Engineer: This site mixes exposed aromatic and aliphatic side chains with acidic ones, so a binder must cover greasy surface without stranding polar groups. The target is a SMI1/KNR4 family (SUKH-1) protein from Selenomonas ruminantium, and the binder is a 74-residue minibinder.

Target: MNYMELLDVNNGISDDVITAVEKEMKIKFPKEYRDFMLKYNGCEGEIGQLSYISMWKIEELEELNKSYSVEEFTPNFVYFGSDGGDMAYAFDFSAGEVSYIEFPFMSIDESDKEVLGATLDEFFMTLYKRR

Starting binder: MLKRLVKRAGKVFFSEEEEEAIEEAGEAINEELVEAFADAVESGDDGLDEVLDEFSDEELQALYRETLETLRAR

Predicted complex (target, then binder):
């Protein structure tokens, strides 16, 4: 399934920029996310019948995570996008392997997360298949 | 849910002047207003969205943060 044909994508970004963002934010991005961003530096659009995704440009992540006070209130999460409404899309670093989650912007309880996938492809597919 | 607050809180401007304004707005925010927003979040009431047009972006970002802090303290 090529859900990417439905999304507006940006041009990819260099490995050096991704590494600089990792250093500044003190995180390691999951491999599939890094590979995606080398090809497309974020995207947005409707996905499936019920979902919208805005995946932010990587150079915006640090400032947006500061704007939403993510480290202060949900320190295990790093936001990378939004559903255009109440829900953020985030990496969950709380376990040994990073997962992709959906989490309310107005929540301070990490258990409010919904796990959408262990890989970026699973994340997109979960959103695509929502009814 | 406070969808307009969420959207406006996510502006990407962090000059020293903006950071200072956000901090000052947070210190000046009316605590009764913050409690009302926290109550609205918990109840799913979106009636307070109408008052958001009166706030600057710095005030809204401060309100977002203070609302989360109030929810955490409950």
């Amino acid at each position: 399934m090529n859900y990417m044909e439905l999304l507006d994508v940006n041009n990819g970004i260099s490995d050096d920029v991704i590494t600089a963002v990792e250093k500044e934010m003190k995180i390691k991005f999951p491999k599939e996310y890094r590979d995606f961003m080398l090809k497309y530096n974020g995207c947005e659009g409707e996905i499936g019948q019920l979902s919208y995704i805005s995946m932010w440009k990587i150079e915006e992540l640090e400032e947006l995570n500061k704007s939403y006070s993510v480290e202060e209130f949900t320190p295990n999460f790093v936001y990378f996008g939004s559903d255009g409404g109440d829900m953020a899309y985030a990496f969950d670093f709380s376990a040994g392997e990073v997962s992709y989650i959906e989490f309310p912007f107005m929540s301070i309880d990490e258990s409010d997360k919904e796990v959408l996938g262990a890989t970026l492809d699973e994340f997109f597919m979960t959103l695509y298949k929502r009814r | 849910m406070l969808k307009r607050l969420v959207k406006r809180a996510g502006k990407v401007f962090f000059s020293e002047e903006e950071e200072e304004a956000i901090e000052e707005a947070g210190e000046a925010i009316n605590e009764e207003l913050v409690e009302a927003f926290a109550d609205a979040v918990e109840s799913g009431d979106d009636g307070l969205d109408e008052v958001l047009d009166e706030f600057s972006d710095e005030e809204l970002q401060a309100l977002y943060r203070e609302t989360l802090e109030t929810l955490r303290a409950r």

Analyst: None of these binders has been made or tested; structures and outcomes alike are computed. Each round modifies the running best and is compared with it.

Engineer: Binder Val6 touches target Tyr68, Phe105 and Met106, and binder Phe14 lies against target Glu63, Lys66 and Ser67. What does V6I+F14M do to binding?

Analyst: It strengthens predicted binding and becomes the running best. Ile6 adds packing against target Tyr68 and Asp86, while Met14 keeps Lys66. Isoleucine's extra carbon may fill space, though neither substitution is isolated.

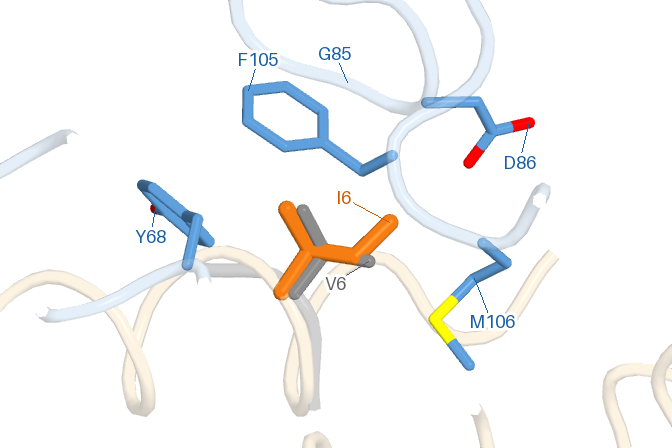
V6I beside target Tyr68, Phe105 and Met106, with the old side chain gray, the new one orange and the target blue. Throughout, dashed lines are the polar contacts of just the one model drawn; a bond that most other predictions lack is treated as absent in the text.

Engineer: Next is A9V+F13K+L48P+E69R. Binder Ala9 grazes target Ser67 and Tyr68, Phe13 touches target Glu63, Leu48 has no steady contact, and Glu69 sits near target Glu72. Gain, loss, or wash?

Analyst: A predicted gain, carried forward. Val9 rests against target Ser67 and Tyr68, and Arg69 forms a salt bridge with target Glu72. Turning repulsion into attraction plausibly contributes.

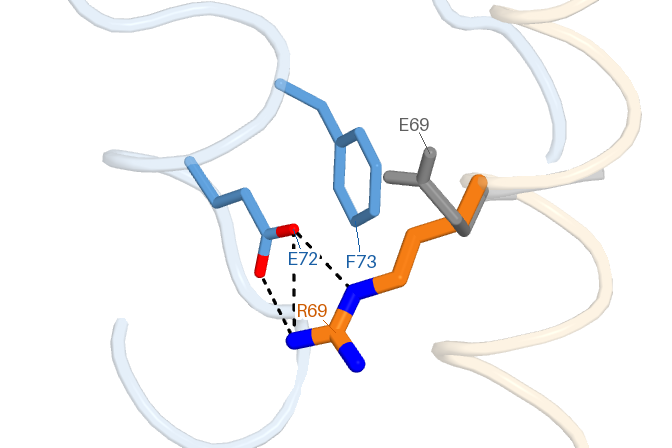
E69R beside target Glu72 and Phe73.

Engineer: Binder Tyr64 touches target Tyr68 and Met106 and hydrogen-bonds to Phe105's backbone. Arg65 bonds to target Ser69, while Leu5 and Lys13 contribute little contact. Does L5E+K13Y+Y64E+R65N compromise recognition?

Analyst: Yes, severely in the prediction, which finds no reliable pose. Replacing a ring with a carboxylate against greasy surface is one suspect.

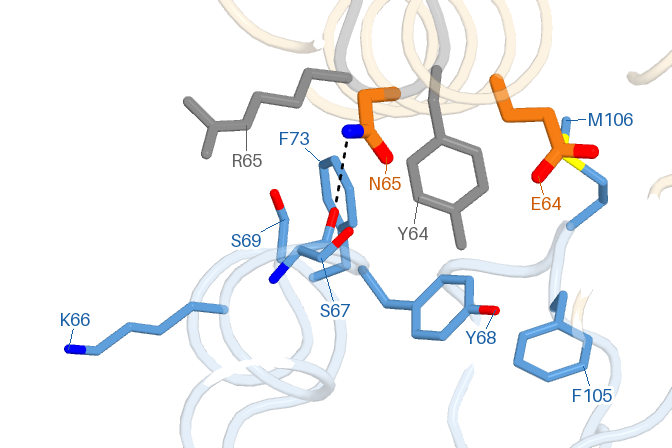
Y64E+R65N near target Tyr68, Ser69 and Met106.

Engineer: Binder Leu68 contacts target Phe73, Met106 and Ile108, and Leu71 grazes the last two. Arg72 pairs with target Glu72, and Val12 bonds to target Ser67 through backbone. Does V12T+L68T+L71M+R72P hold on more tightly?

Analyst: Seemingly not; its predicted grip loosens greatly, leaving placement uncertain. Proline removes the charge and may disrupt the binder's fifth helix.

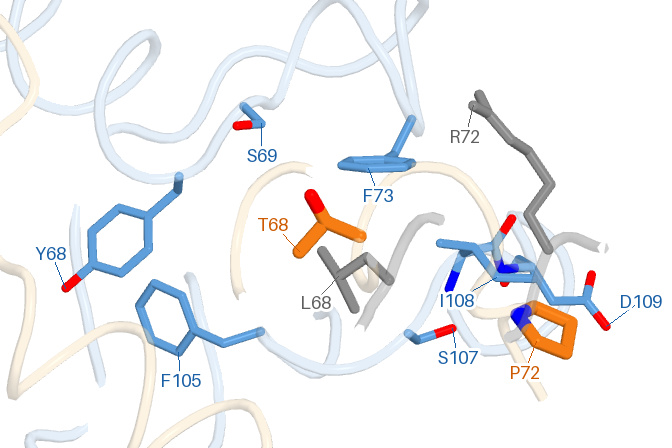
L68T+R72P laid onto the earlier design's pose, near target Phe73 and Ile108.

Engineer: Binder Gln61 bonds to target Ser67's backbone, and Tyr64, Leu68 and Arg72 sit as before. What does Q61N+Y64Q+L68M+R72Y do?

Analyst: It weakens predicted binding sharply, with no trustworthy pose. Giving up both the ring at 64 and the charge at 72 may be too much.

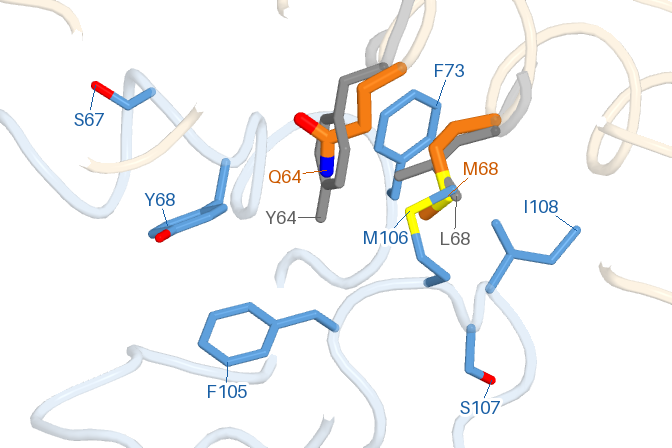
L68M+Y64Q near target Tyr68, Phe73 and Met106.

Engineer: Binder Gly10 has a backbone hydrogen bond with target Tyr68, and Leu68 covers target Phe73, Met106 and Ile108. Asp49 and Leu60 lack steady contacts. Quick check on G10E+D49E+L60I+L68K: gain, loss, or wash?

Analyst: A computed gain, and the new running best. Glu10 packs against target Trp56 and hydrogen-bonds to it. Lys68 keeps leucine's contacts and adds bonds to the backbone of target Phe105 and Ser107. Lysine probably suits this spot because its hydrocarbon stem covers greasy surface while its amine reaches carbonyls.

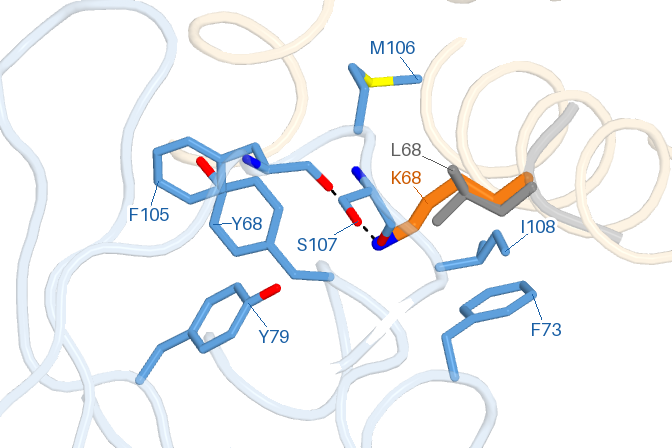
L68K among target Phe73, Phe105, Met106, Ser107 and Ile108.

Engineer: Binder Ile6 rests on target Tyr68, Phe105 and Met106, and Glu10 bonds to target Trp56. Glu27 and Ile60 have no steady partners. Does I6L+E10R+E27A+I60L compromise recognition?

Analyst: Yes, predicted recognition suffers. Leu6 loses its packing on target Tyr68. Arg10 touches target Trp56 without the hydrogen bond, presumably because it cannot accept one from the indole.

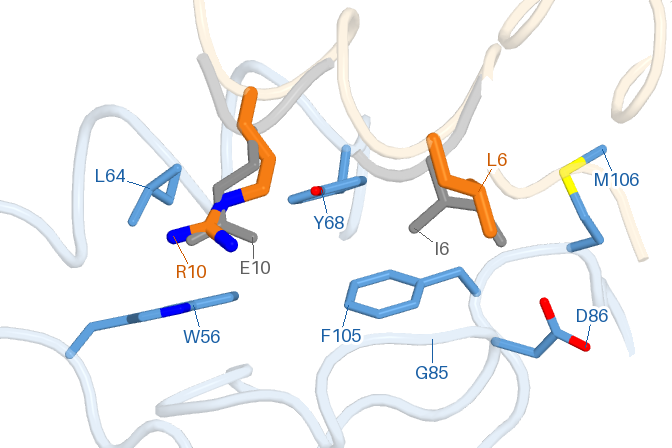
I6L+E10R near target Trp56, Leu64 and Tyr68.

Engineer: Binder Lys13 now pairs with target Glu60, Met14 touches target Lys66 and Ser67, and Lys68 and Arg72 bond to target backbone. Does K13Y+M14R+K68I+R72I grip more tightly?

Analyst: Seemingly not; the modelled grip loosens. Both isoleucines touch target Phe73, but the backbone bonds and the salt bridges to target Glu60 and Glu72 disappear, and Arg14 hardly makes contact. Packing apparently cannot replace those polar links.

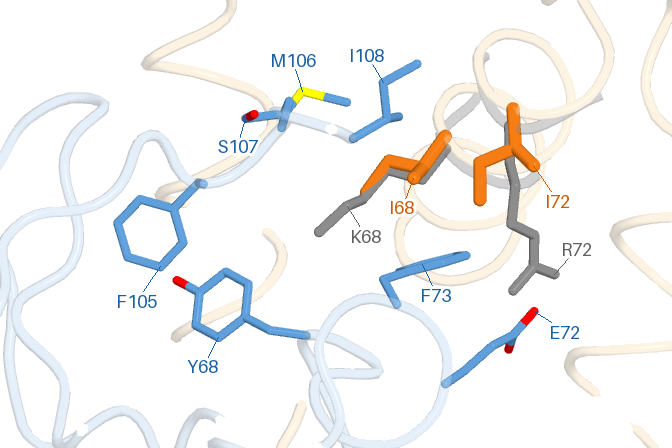
K68I+R72I near target Glu72, Phe73 and Met106.

Engineer: Binder Ile6 lies on target Tyr68, Glu10 bonds to target Trp56, Lys68 to target backbone, and Arg69 pairs with target Glu72. What does I6W+E10H+K68I+R69H do?

Analyst: Predicted binding weakens drastically, and no dependable pose emerges. Tryptophan may crowd position 6 while several polar links are disturbed.

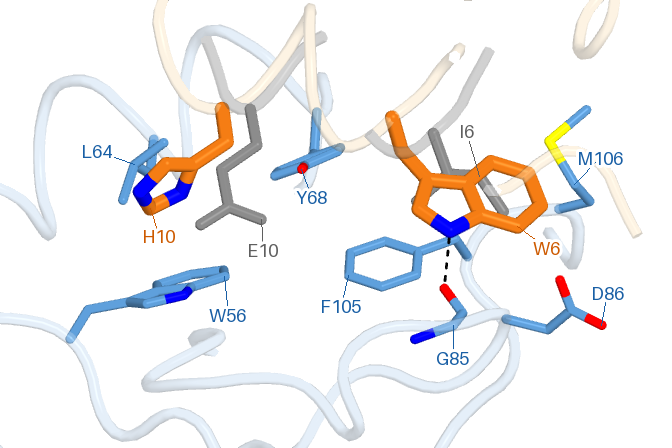
I6W+E10H near target Trp56, Tyr68 and Phe105.

Engineer: Binder Glu10, Glu16, Gln61 and Arg69 engage target Trp56, Lys66, Ser67 and Glu72, respectively. Is E10D+E16D+Q61Y+R69M a gain, loss, or wash?

Analyst: A predicted loss. Tyr61 gains a hydrogen bond to target Ser69, but Met69 cannot form a salt bridge. The aspartates lose target Trp56 and Lys66, probably because they are one carbon shorter.

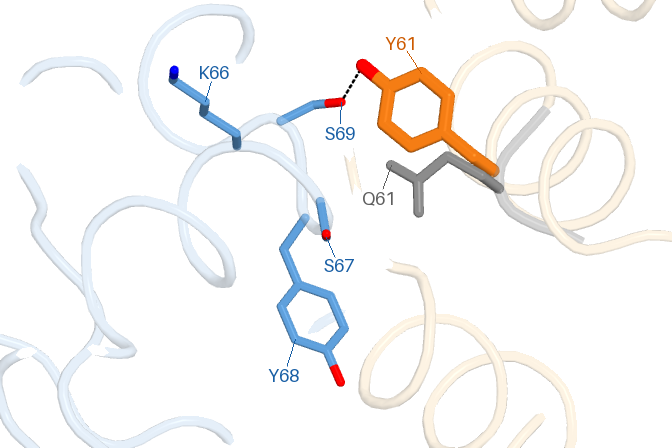
Q61Y beside target Ser67 and Ser69.

Engineer: Binder Glu16 pairs with target Lys66, Ser43 has no steady contact, and Gln61 and Tyr64 bond to the backbone of target Ser67 and Phe105. Does E16S+S43A+Q61V+Y64F compromise recognition?

Analyst: No, predicted recognition improves, and this becomes the running best. Val61 stays against target Ser67 and Phe64 against target Tyr68 and Met106, but the salt bridge and both hydrogen bonds go. The contacts don't explain the gain, although burying polar groups can cost more than their bonds repay.

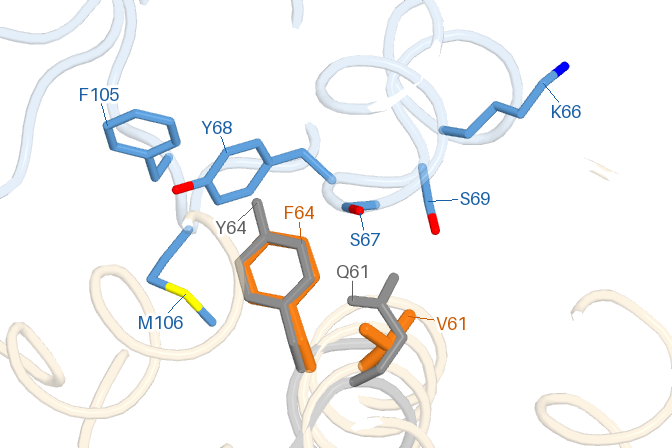
Y64F+Q61V near target Ser67, Tyr68 and Met106.

Engineer: Binder Lys3 touches target Gly85 and Asp86, Arg65 bonds to target Ser69, Lys68 bonds to target Phe105 and Ser107, and Leu71 grazes target Ile108. Does K3Y+R65V+K68Q+L71F hold on more tightly?

Analyst: Seemingly not; its computed grip is far looser. Tyr3 loses target Asp86, Val65 hardly reaches the target, and Gln68 keeps just the bond to Phe105. Removing three positive charges near an acidic surface may also hurt.

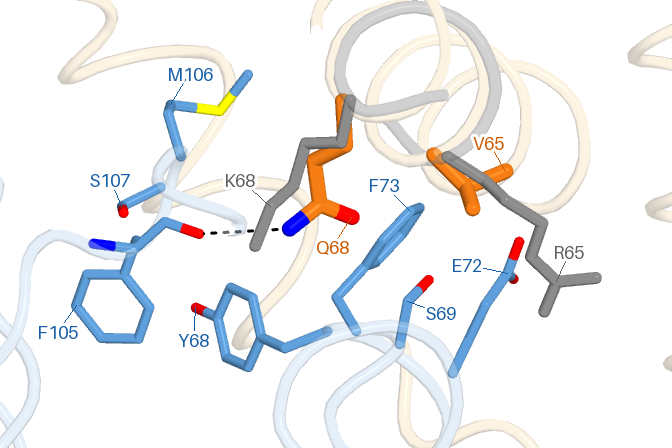
K68Q+R65V near target Ser69, Phe73 and Phe105.

Engineer: Binder Glu10 and Lys68 each combine packing with side-chain hydrogen bonds, to target Trp56 and target backbone respectively. What does E10I+K68M do?

Analyst: It greatly weakens predicted binding. Both replacements keep the packing but lose those bonds. That suggests a polar tip matters, though this pair cannot say which matters more.

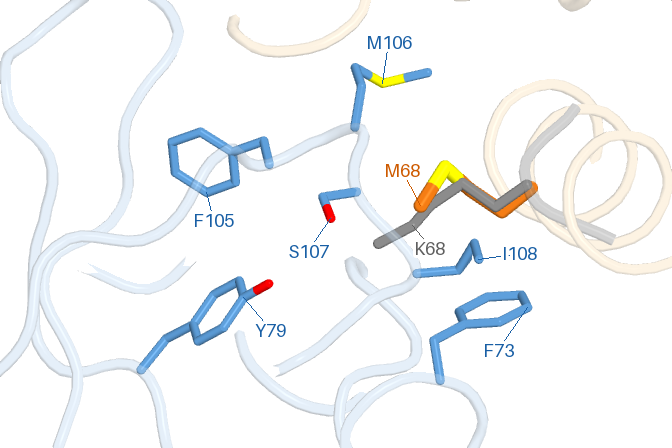
K68M among target Phe73, Met106, Ser107 and Ile108.

Engineer: Binder Met1 bonds to target Asp86 through backbone, Ser15 grazes target Glu63, Phe64 covers target Tyr68 and Met106, and Arg72 pairs with target Glu72. Is M1F+S15Y+F64M+R72L a gain, loss, or wash?

Analyst: A large predicted loss. Met64 keeps the ring's partners, but Phe1 loses steady contact and Leu72 only brushes the target. Losing arginine's salt bridge and backbone bond is a likely contributor.

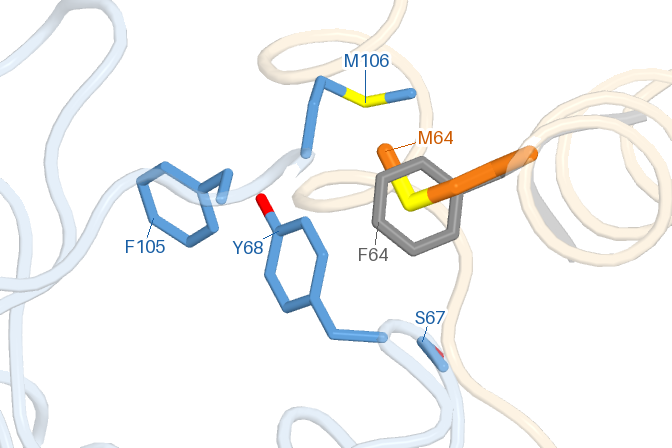
F64M beside target Tyr68 and Met106.

Engineer: Binder Glu10 holds target Trp56, Lys13 lies along target Glu60, Glu63 and Leu64, and Ser15 and Ser16 skim target Lys66. Does E10P+K13Y+S15K+S16A compromise recognition?

Analyst: Yes, badly in the model, and the pose shifts. Tyr13 bonds to target Glu60, but Pro10 loses Trp56, and positions 15 and 16 lose contact. Proline may distort the binder's first helix.

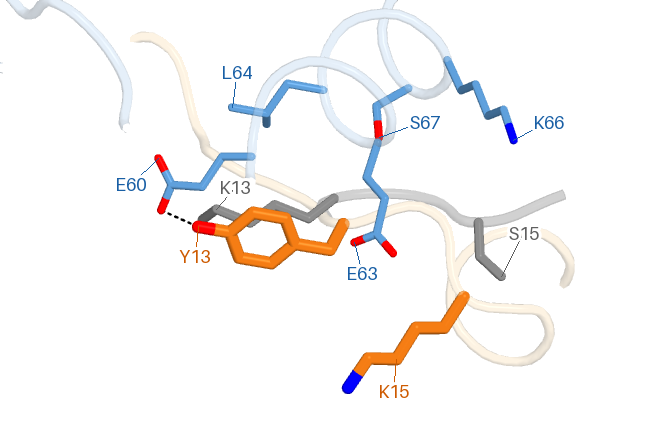
K13Y+S15K near target Glu60, Glu63 and Leu64.

Engineer: Binder Leu2, Ile6 and Phe64 all touch target Met106, the last two also touch target Tyr68, and Ser15 grazes target Glu63. Does L2M+I6M+S15R+F64T grip more tightly?

Analyst: Seemingly not; the predicted grip loosens. Both methionines preserve their contacts and Arg15 remains marginal. Thr64 loses target Tyr68, probably being too small to span the patch.

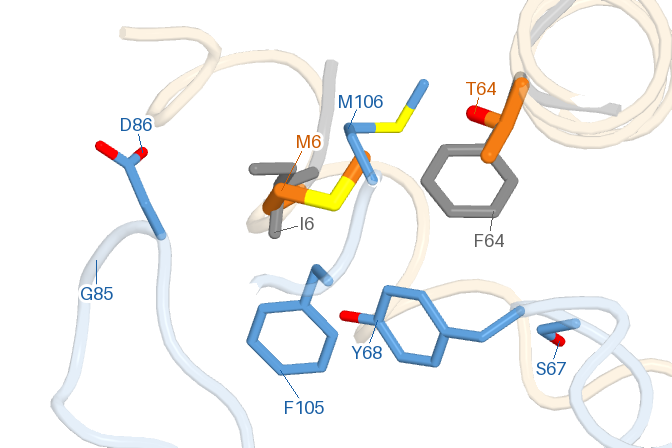
I6M+F64T near target Tyr68, Phe105 and Met106.

Engineer: With binder Leu2, Ile6 and Phe64 still around target Met106, and Glu10 on target Trp56, what does L2W+I6V+E10D+F64Y do?

Analyst: Predicted binding weakens greatly. Tyr64 regains its bond to target Phe105, but Trp2 loses contact, Val6 stops packing against target Tyr68, and Asp10 bonds to Tyr68 instead of Trp56. The first helix probably fits less well.

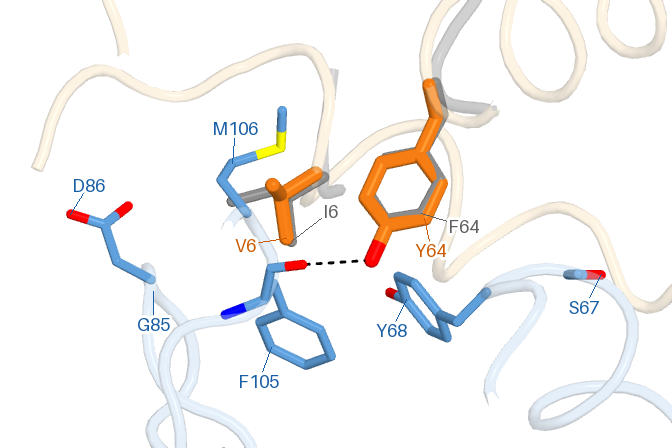
I6V+F64Y near target Tyr68, Phe105 and Met106.

Engineer: Binder Val12 and Ser15 make only glancing contacts, Arg65 bonds to target Ser69, and Arg72 to target Glu72. Is V12A+S15Q+R65I+R72Y a gain, loss, or wash?

Analyst: A modelled loss. Gln15 gains a hydrogen bond to target Glu63, but Ile65 and Tyr72 lose the arginines' polar links and their packing on target Phe73. Arginine's reach and charge may both count.

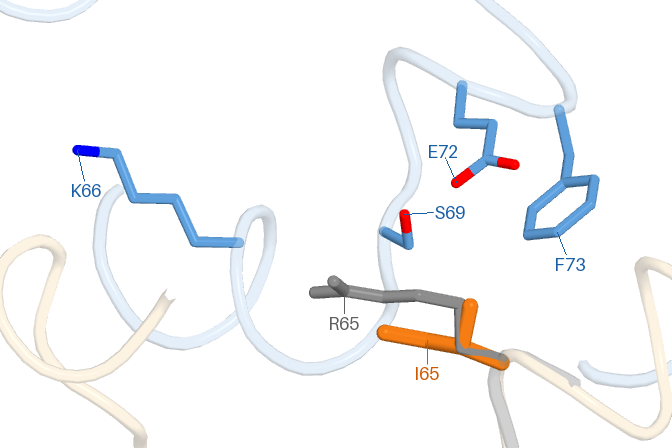
R65I near target Ser69, Glu72 and Phe73.

Engineer: Binder Met14 makes backbone bonds with target Glu63 and Ser67, Phe64 covers target Tyr68, Lys68 bonds to target backbone, and Leu71 grazes target Ile108. Does M14P+F64V+K68M+L71I compromise recognition?

Analyst: Yes, predicted recognition falls steeply. Ile71 packs against target Ile108, but Pro14, lacking an amide hydrogen, loses its backbone bonds. Val64 misses target Tyr68 and Met68 loses lysine's hydrogen bonds. Any of these could contribute.

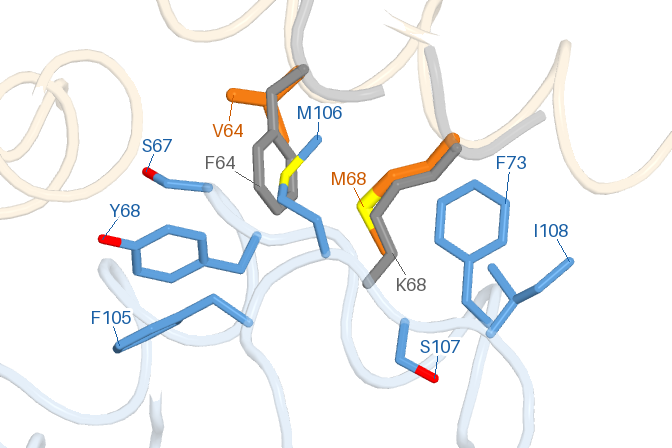
K68M+F64V near target Tyr68, Phe73 and Met106.

Engineer: Which design comes out best overall?

Analyst: The one carrying the substitutions from rounds one, two, six and eleven. It is predicted to bind far better than the start, with a confidently modelled interface.

Final binder: MLKRLIKRVEKVKMSSEEEEAIEEAGEAINEELVEAFADAVEAGDDGPEEVLDEFSDEEIVALFRETKRTLRAR

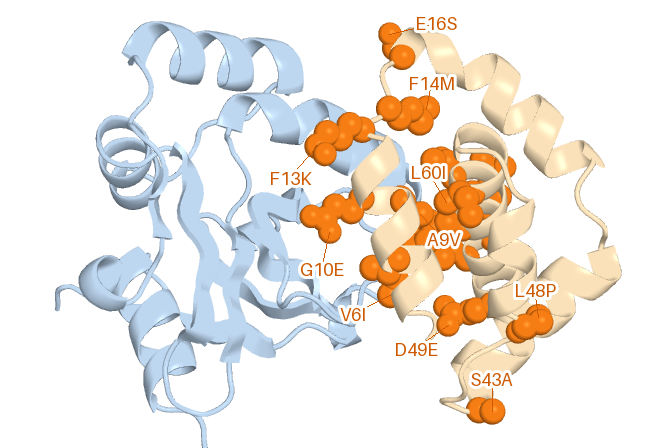
The whole final complex, with the target pale blue, the binder pale orange and side chains that differ from the start as orange spheres.

Engineer: So what does this target want from a binder?

Analyst: The predictions favor hydrophobic packing around target Tyr68, Phe105 and Met106, with isoleucine at binder position 6, valine at 9 and phenylalanine at 64. Around that, they favor long side chains with polar tips: binder Glu10 for target Trp56, Lys68 for the backbone of target Phe105 and Ser107, Arg65 for target Ser69, and Arg69 and Arg72 for target Glu72 and Phe73. Binder Lys13 and Met14 hold the target helix around Glu63 and Ser67.

They disfavor shortening position 10, small or polar residues at 64, purely greasy replacements for Lys68 or the arginines, and proline at 10, 14 or 72. Because substitutions always come in groups, each single-position preference remains an inference.